Designing a minibinder for an ArnR1-like winged helix domain

The surface this binder covers is mostly helical, a patch of leucines and isoleucines with charged side chains among and around them. It belongs to the ArnR1-like winged helix-turn-helix domain-containing protein from Thermoprotei, and the sequence used may be just one domain of that protein.

Target sequence: MDKRSNSISIDLNVIFRILDVISDQQPHIVNEITAKAGLSKATAVKYIPLLELLGLVEIRGRKPKRVLITEKGLRIYTEMLKLYGLLGIQVP

Starting binder, 65 residues: DKEEEVEKEKRNLRRQMLRFVRAAIRLIKKNPGLSSKKIREIKRALRVLQELFPEIIEILEELFQ

Modelled complex:
């Protein structure tokens, strides 16, 4: 239906929103992340393995999987937040 | 199959990140009123992003020579 939304492509704002939810350094299950970040489950399932590949999150356990931000992930999140403020870009 | 999909998404993120970095540098160059302190803070933050994609440092060197 909505091909013009570009909802399928990787979006830096989506990465930031996931990191923002988990920035409290507590374990989060995927359903909690999608609800708090305003994402579909399909989007979260796509992006979370990417974040793990990049070393920004760690995935622990099974049924349910728990997502935890890494030290690298927290550094990247902090600098993205700083950049948004310094550049006058609205934080998503 | 899943590995191939993740590598495709990584390439997409790399492209978007590089585009974001170039746009940030253009904003700095088009705003002569930015303080040197704010410019230094922006440069430092952009350098941290090279931990994701090292190509970012090349863009910084090209655009801030």
């Amino acid at each position: 239906m909505d091909k013009r939304s570009n909802s399928i492509s990787i979006d830096l704002n989506v990465i930031f929103r996931i990191l923002d939810v988990i920035s409290d350094q507590q374990p989060h299950i995927v359903n909690e992340i999608t609800a708090k970040a305003g994402l579909s489950k399909a989007t979260a399932v796509k992006y979370i393995p990417l974040l793990e590949l990049l070393g920004l999150v760690e995935i622990r356990g099974r049924k349910p999987k728990r997502v935890l931000i890494t030290e690298k992930g927290l550094r990247i999140y902090t600098e993205m937040l700083k950049l948004y403020g310094l550049l006058g870009i609205q934080v998503p | 199959d899943k590995e191939e999909e993740v590598e495709k998404e990584k390439r997409n993120l790399r492209r978007q990140m590089l585009r974001f970095v170039r746009a940030a540098i253009r904003l700095i160059k088009k705003n002569p009123g930015l303080s040197s302190k704010k410019i230094r803070e922006i440069k430092r933050a952009l350098r941290v992003l090279q931990e994701l994609f090292p190509e970012i440092i090349e863009i910084l060197e090209e655009l801030f020579q």

All structures and binding outcomes described here are computed, not measured.

Two binder helices form the starting interface. On helix 1, Leu13, Met17 and Phe20 meet target residues including Leu12, Ile15 and Tyr84, while Gln16 hydrogen-bonds to the target backbone. Helix 2 lies along the target helix running from Lys72 to Leu87. Each mutant makes one or two swaps in the running best, initially the starting binder, and is compared with it.

1. Swapping alanine 24 to serine is expected to enhance affinity. Both side chains sit on helix 1 against target Leu87. Serine adds a hydroxyl with little extra bulk, but the unchanged contact does not explain the gain. This mutant becomes the running best.

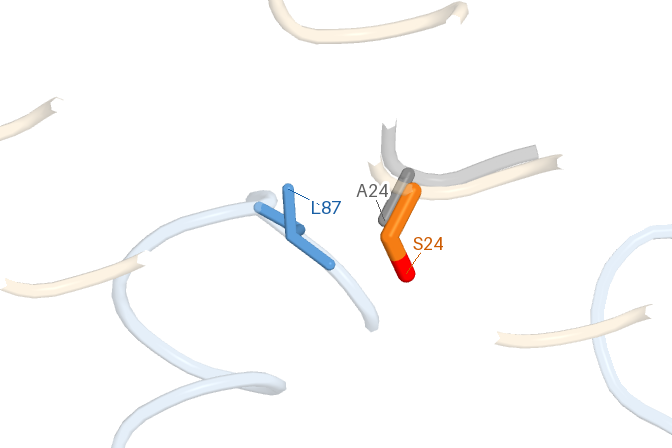
Alanine 24 to serine beside target Leu87, with the old side chain gray, the new one orange and the target blue. The close-ups each come from a single predicted structure, whose polar contacts are dashed; the description keeps to bonds found in a majority of the models.

2. Glutamate 9 to asparagine, paired with alanine 45 to tyrosine, is expected to reduce affinity. On helix 1, Asn9 still touches target Lys46 and removes a negative charge near target Asp11. On helix 2, Tyr45 keeps alanine's contacts with target Glu79 and Leu83 and adds Lys82 and Leu86, while binder Ile28 reaches target Leu87. The ring may be too bulky despite these extra contacts, though the two effects cannot be separated here. Neither swap is kept.

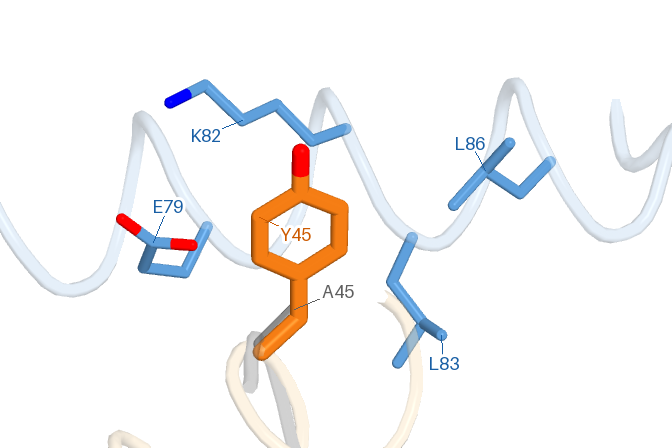
Alanine 45 to tyrosine, with target Glu79, Lys82, Leu83 and Leu86.

3. This mutant changes lysine 38 to arginine, which is expected to reduce affinity. Either residue lies against target Leu86 from helix 2 and carries a positive charge, so the contacts offer no clear reason. Lys38 stays.

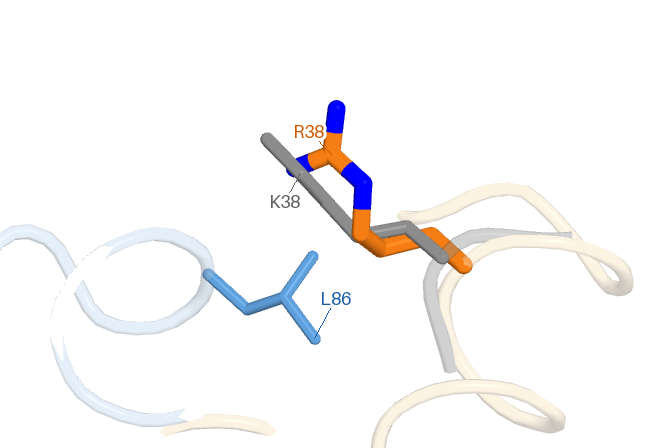
Lysine 38 to arginine beside target Leu86.

4. Combining glutamate 9 to asparagine with serine 24 to glycine is expected to reduce affinity sharply. In the running best, these positions touch target Lys46 and Leu87 respectively, but the mutant cannot be placed reliably on the target. Glycine has no side chain to offer Leu87 and tends to loosen helices, making it a plausible cause. The pair is dropped.

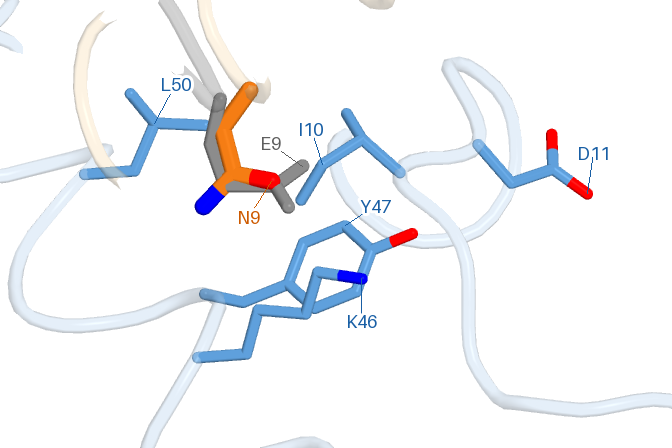
Glutamate 9 to asparagine, near target Asp11, Lys46 and Leu50.

5. Together, glutamine 16 to asparagine and alanine 45 to threonine are expected to reduce affinity greatly. Gln16 hydrogen-bonds to both the backbone and side chain of target Asp11, and Ala45 rests against target Glu79 and Leu83. No dependable bound structure emerges after the swaps. Asparagine may be too short for those bonds, or branched threonine may fit poorly between the helices. The running best stands.

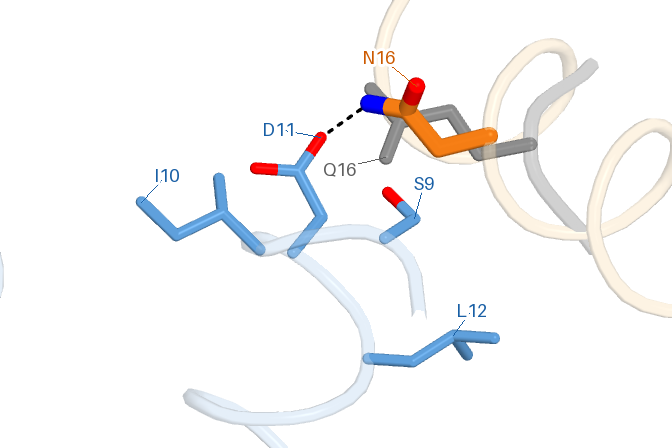
Glutamine 16 to asparagine, with target Ser9, Ile10, Asp11 and Leu12.

6. Combining glutamate 9 to asparagine with glutamate 41 to alanine is expected to enhance affinity. Asn9 keeps the contact with target Lys46 without holding a like charge near target Asp11. On helix 2, Ala41 settles against target Leu86, which glutamate only grazes, and binder Val6 gains a contact with target Pro49. Less repulsion and better nonpolar packing could both contribute. The two swaps join Ser24 in the running best.

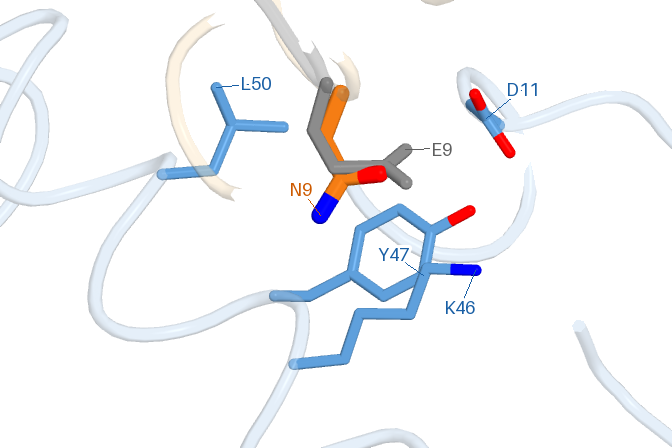
Glutamate 9 to asparagine, with target Asp11, Lys46, Tyr47 and Leu50.

7. Changing asparagine 9 to glutamate and asparagine 12 to serine is expected to reduce affinity steeply. Beforehand, binder Asn9 touches target Lys46 and binder Asn12 hydrogen-bonds to target Asp11. Afterward, the binder's placement is uncertain. Asp11 may suffer twice, regaining an acidic neighbor while its hydrogen-bond partner gets shorter. Both asparagines stay.

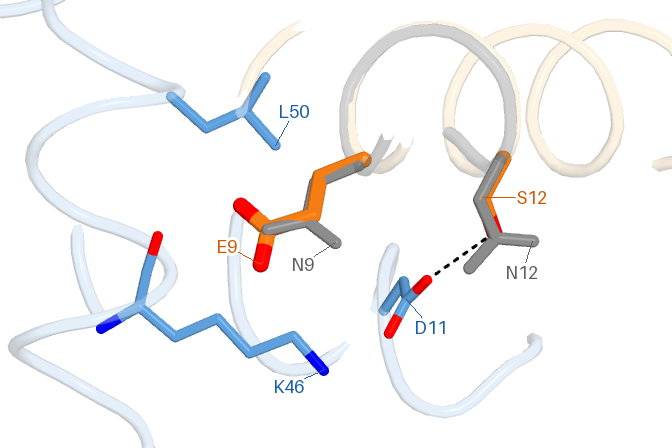
Asparagine 9 to glutamate and asparagine 12 to serine, with target Asp11, Lys46 and Leu50.

8. On its own, alanine 45 to tyrosine is expected to reduce affinity by a wide margin. Ala45 touches target Leu83. Tyrosine reaches target Glu79 as well, but binder Ala41 loses its contact with target Leu86. The large ring probably props helix 2 away from the target, which would also fit mutant 2. Alanine is retained.

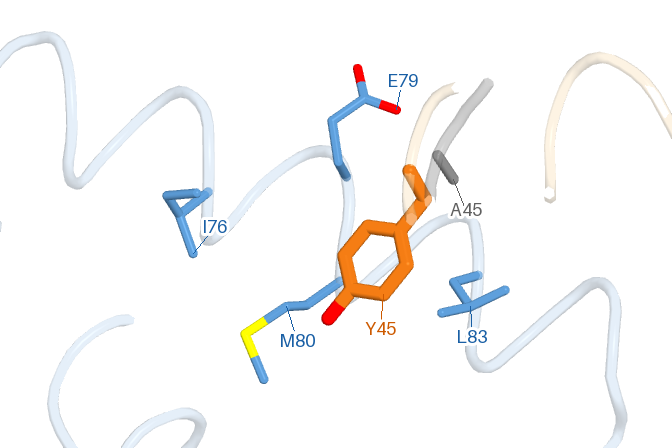
Alanine 45 to tyrosine, with target Ile76, Glu79, Met80 and Leu83.

9. This mutant takes isoleucine 42 to lysine and glutamate 51 to aspartate, a pairing expected to reduce affinity greatly. On helix 2, Ile42 covers target Leu86 and Leu87, while Glu51 forms a salt bridge with target Arg75 and a backbone hydrogen bond to target Lys72. The mutant has no convincing docked arrangement. Lysine would put a charge on two leucines, and aspartate may fall short of Arg75. Neither is carried forward.

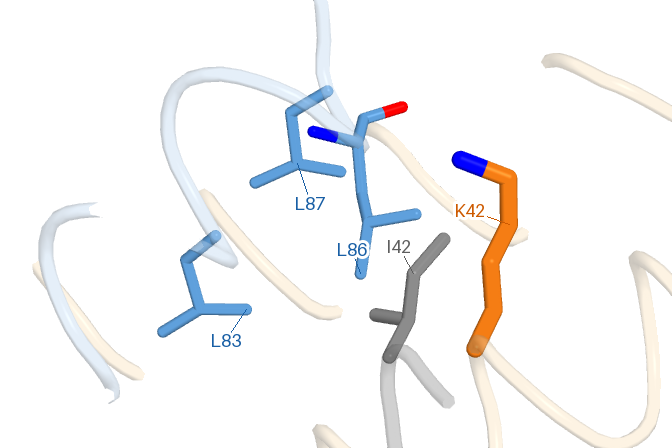
Isoleucine 42 to lysine, laid onto the earlier design's pose, with target Leu83, Leu86 and Leu87.

10. With glutamine 16 to glutamate and leucine 46 to isoleucine, affinity is expected to stay about the same. In this running best, Gln16 only brushes target Ser9, Ile10 and Leu12, and glutamate brushes the last two. Ile46 preserves leucine's contact with target Leu83. Elsewhere, binder Asn12 gains a hydrogen bond to the backbone of target Ile8, and binder Lys10 loses touch with target Leu50. Similar side-chain sizes may explain the tolerance. The running best is unchanged.

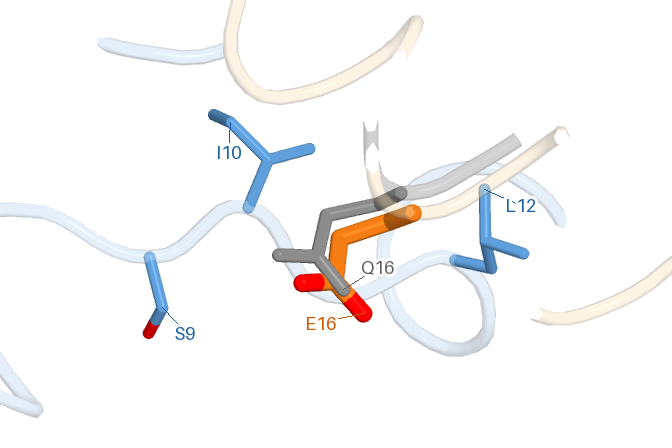
Glutamine 16 to glutamate, with target Ser9, Ile10 and Leu12.

11. Swapping leucine 13 to lysine is expected to reduce affinity severely. From helix 1, Leu13 nestles among target Asp11, Leu12, Ile15 and Leu50, whereas the lysine mutant yields no trustworthy complex. Burying a charge in this mostly greasy site probably costs more than any attraction to Asp11 repays. Leu13 stays.

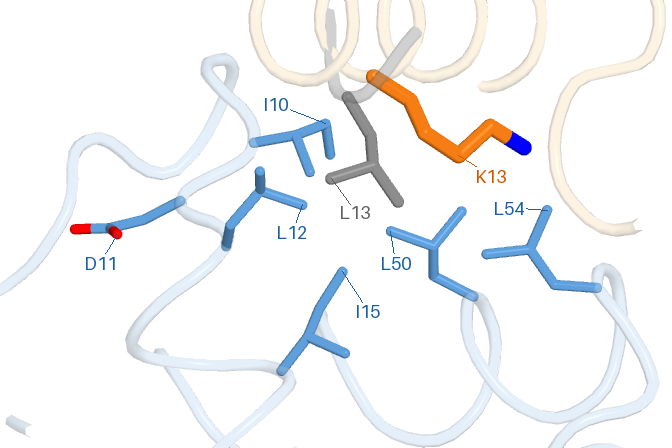
Leucine 13 to lysine, near target Asp11, Leu12, Ile15 and Leu50.

12. Alanine 45 to tyrosine, this time with glutamate 51 to threonine, is expected to reduce affinity sharply. The original residues contact target Leu83, Lys72 and Arg75, and the mutant's binding position is unresolved. Tyrosine is already unfavorable alone, and uncharged threonine cannot keep the salt bridge, which may add to the cost. Both are discarded.

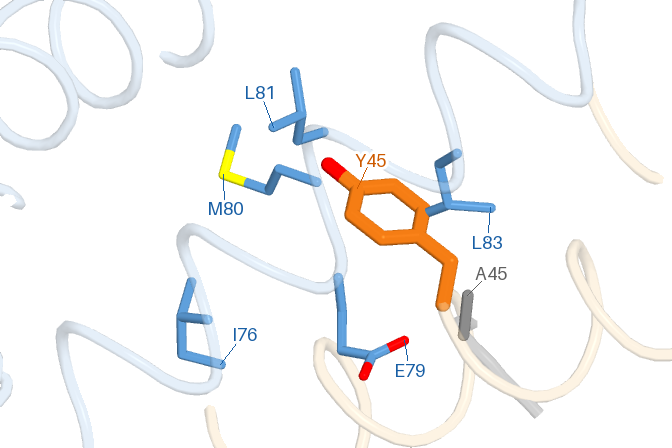
Alanine 45 to tyrosine, laid onto the earlier design's pose, near target Glu79, Met80 and Leu83.

13. Changing leucine 46 to tyrosine and glutamate 51 to asparagine is expected to reduce affinity greatly. Leu46 lies against target Leu83 and Glu51 pairs with target Arg75, but their replacements' contacts cannot be modelled with confidence. Crowding by the ring, loss of the charge pair, or both could be responsible. The running best stands.

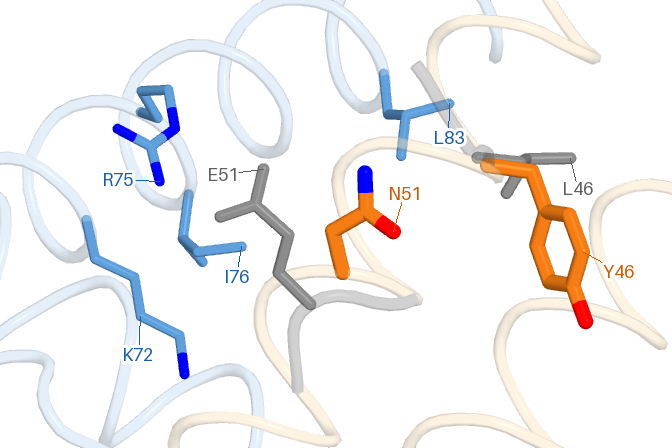
Leucine 46 to tyrosine and glutamate 51 to asparagine, laid onto the earlier design's pose, with target Lys72, Arg75, Ile76 and Leu83.

14. Next come leucine 49 to glutamine and glutamate 51 to lysine, which together are expected to reduce affinity steeply. Leu49 spans target Ile76 and Leu83, close to the Glu51 salt bridge, and no reliable complex remains after the swaps. Glutamine would set a polar amide on a nonpolar surface, while lysine would face the positive target residues Lys72 and Arg75. Either could hurt, and neither is kept.

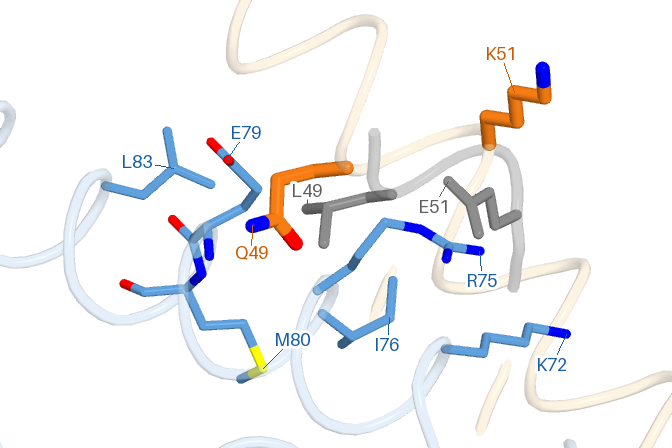
Leucine 49 to glutamine and glutamate 51 to lysine, near target Lys72, Arg75, Ile76 and Leu83.

15. Valine 48 to serine, on helix 2, is expected to enhance affinity. Both residues touch target Glu79. A small hydroxyl-bearing side chain probably suits that carboxylate better than valine's methyl groups do, since it can donate a hydrogen bond. Ser48 enters the running best.

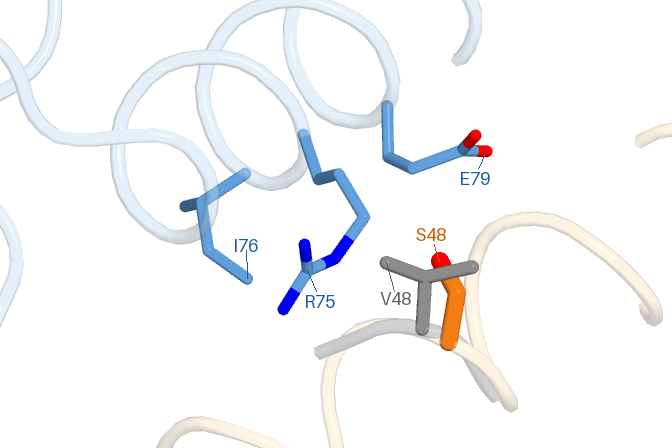
Valine 48 to serine, with target Arg75, Ile76 and Glu79.

16. Together, aspartate 1 to serine and isoleucine 59 to valine are expected to enhance affinity. Position 1 is at the binder's tip and position 59 is on helix 3. Neither makes lasting contact with the target before or after, so the contacts leave this gain unexplained. Both swaps are kept.

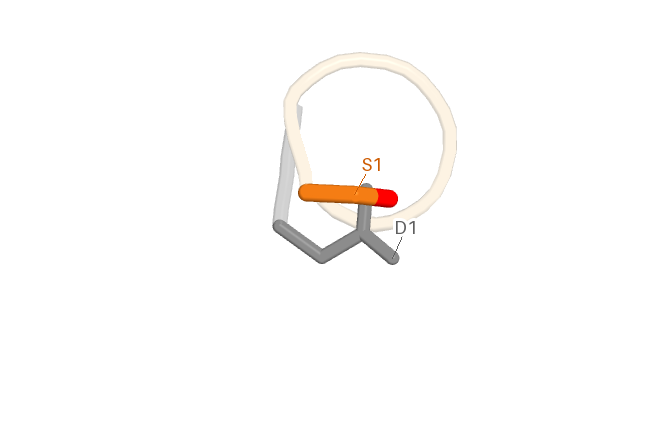
Aspartate 1 to serine, with no target residue close enough to draw.

Mutant 16 is the overall best, with a predicted affinity far above that of the starting binder. It carries Ser1, Asn9, Ser24, Ala41, Ser48 and Val59. Its interface is confidently modelled and includes a hydrogen bond from Ser48 to target Glu79.

Final binder: SKEEEVEKNKRNLRRQMLRFVRASIRLIKKNPGLSSKKIRAIKRALRSLQELFPEIIEVLEELFQ

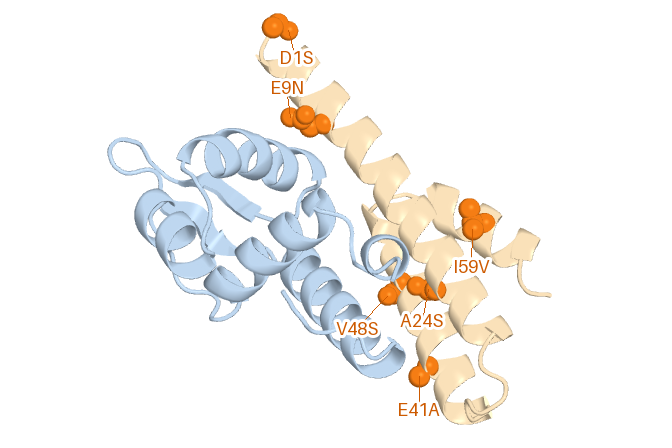
The final complex, with the target pale blue, the binder pale orange and the side chains that differ from the start as orange spheres.

Against this target, the predictions favor a nonpolar core spread over two binder helices. On helix 1, Leu13, Met17 and Phe20 gather around target Leu12. On helix 2, Ile42, Leu46, Leu49 and Leu52 cover the strip formed by target Ile76, Leu83, Leu86 and Leu87. Where the binder lies close to the target, small side chains are favored: serine at 24, alanine at 41 and 45, and serine at 48 opposite target Glu79.

Around that core, the predictions favor neutral amides at binder positions 9 and 12 near target Asp11. Gln16 also hydrogen-bonds there in the final design, although glutamate appears tolerated. Binder Glu51 looks worth keeping opposite target Arg75, with the caveat that it is only ever replaced alongside another swap. The clearest things to avoid are lysine at binder position 13 and tyrosine at 45, followed by arginine at 38. Paired swaps also argue, less directly, against glycine at 24, polar side chains at 42 and 49, and a bulky ring at 46.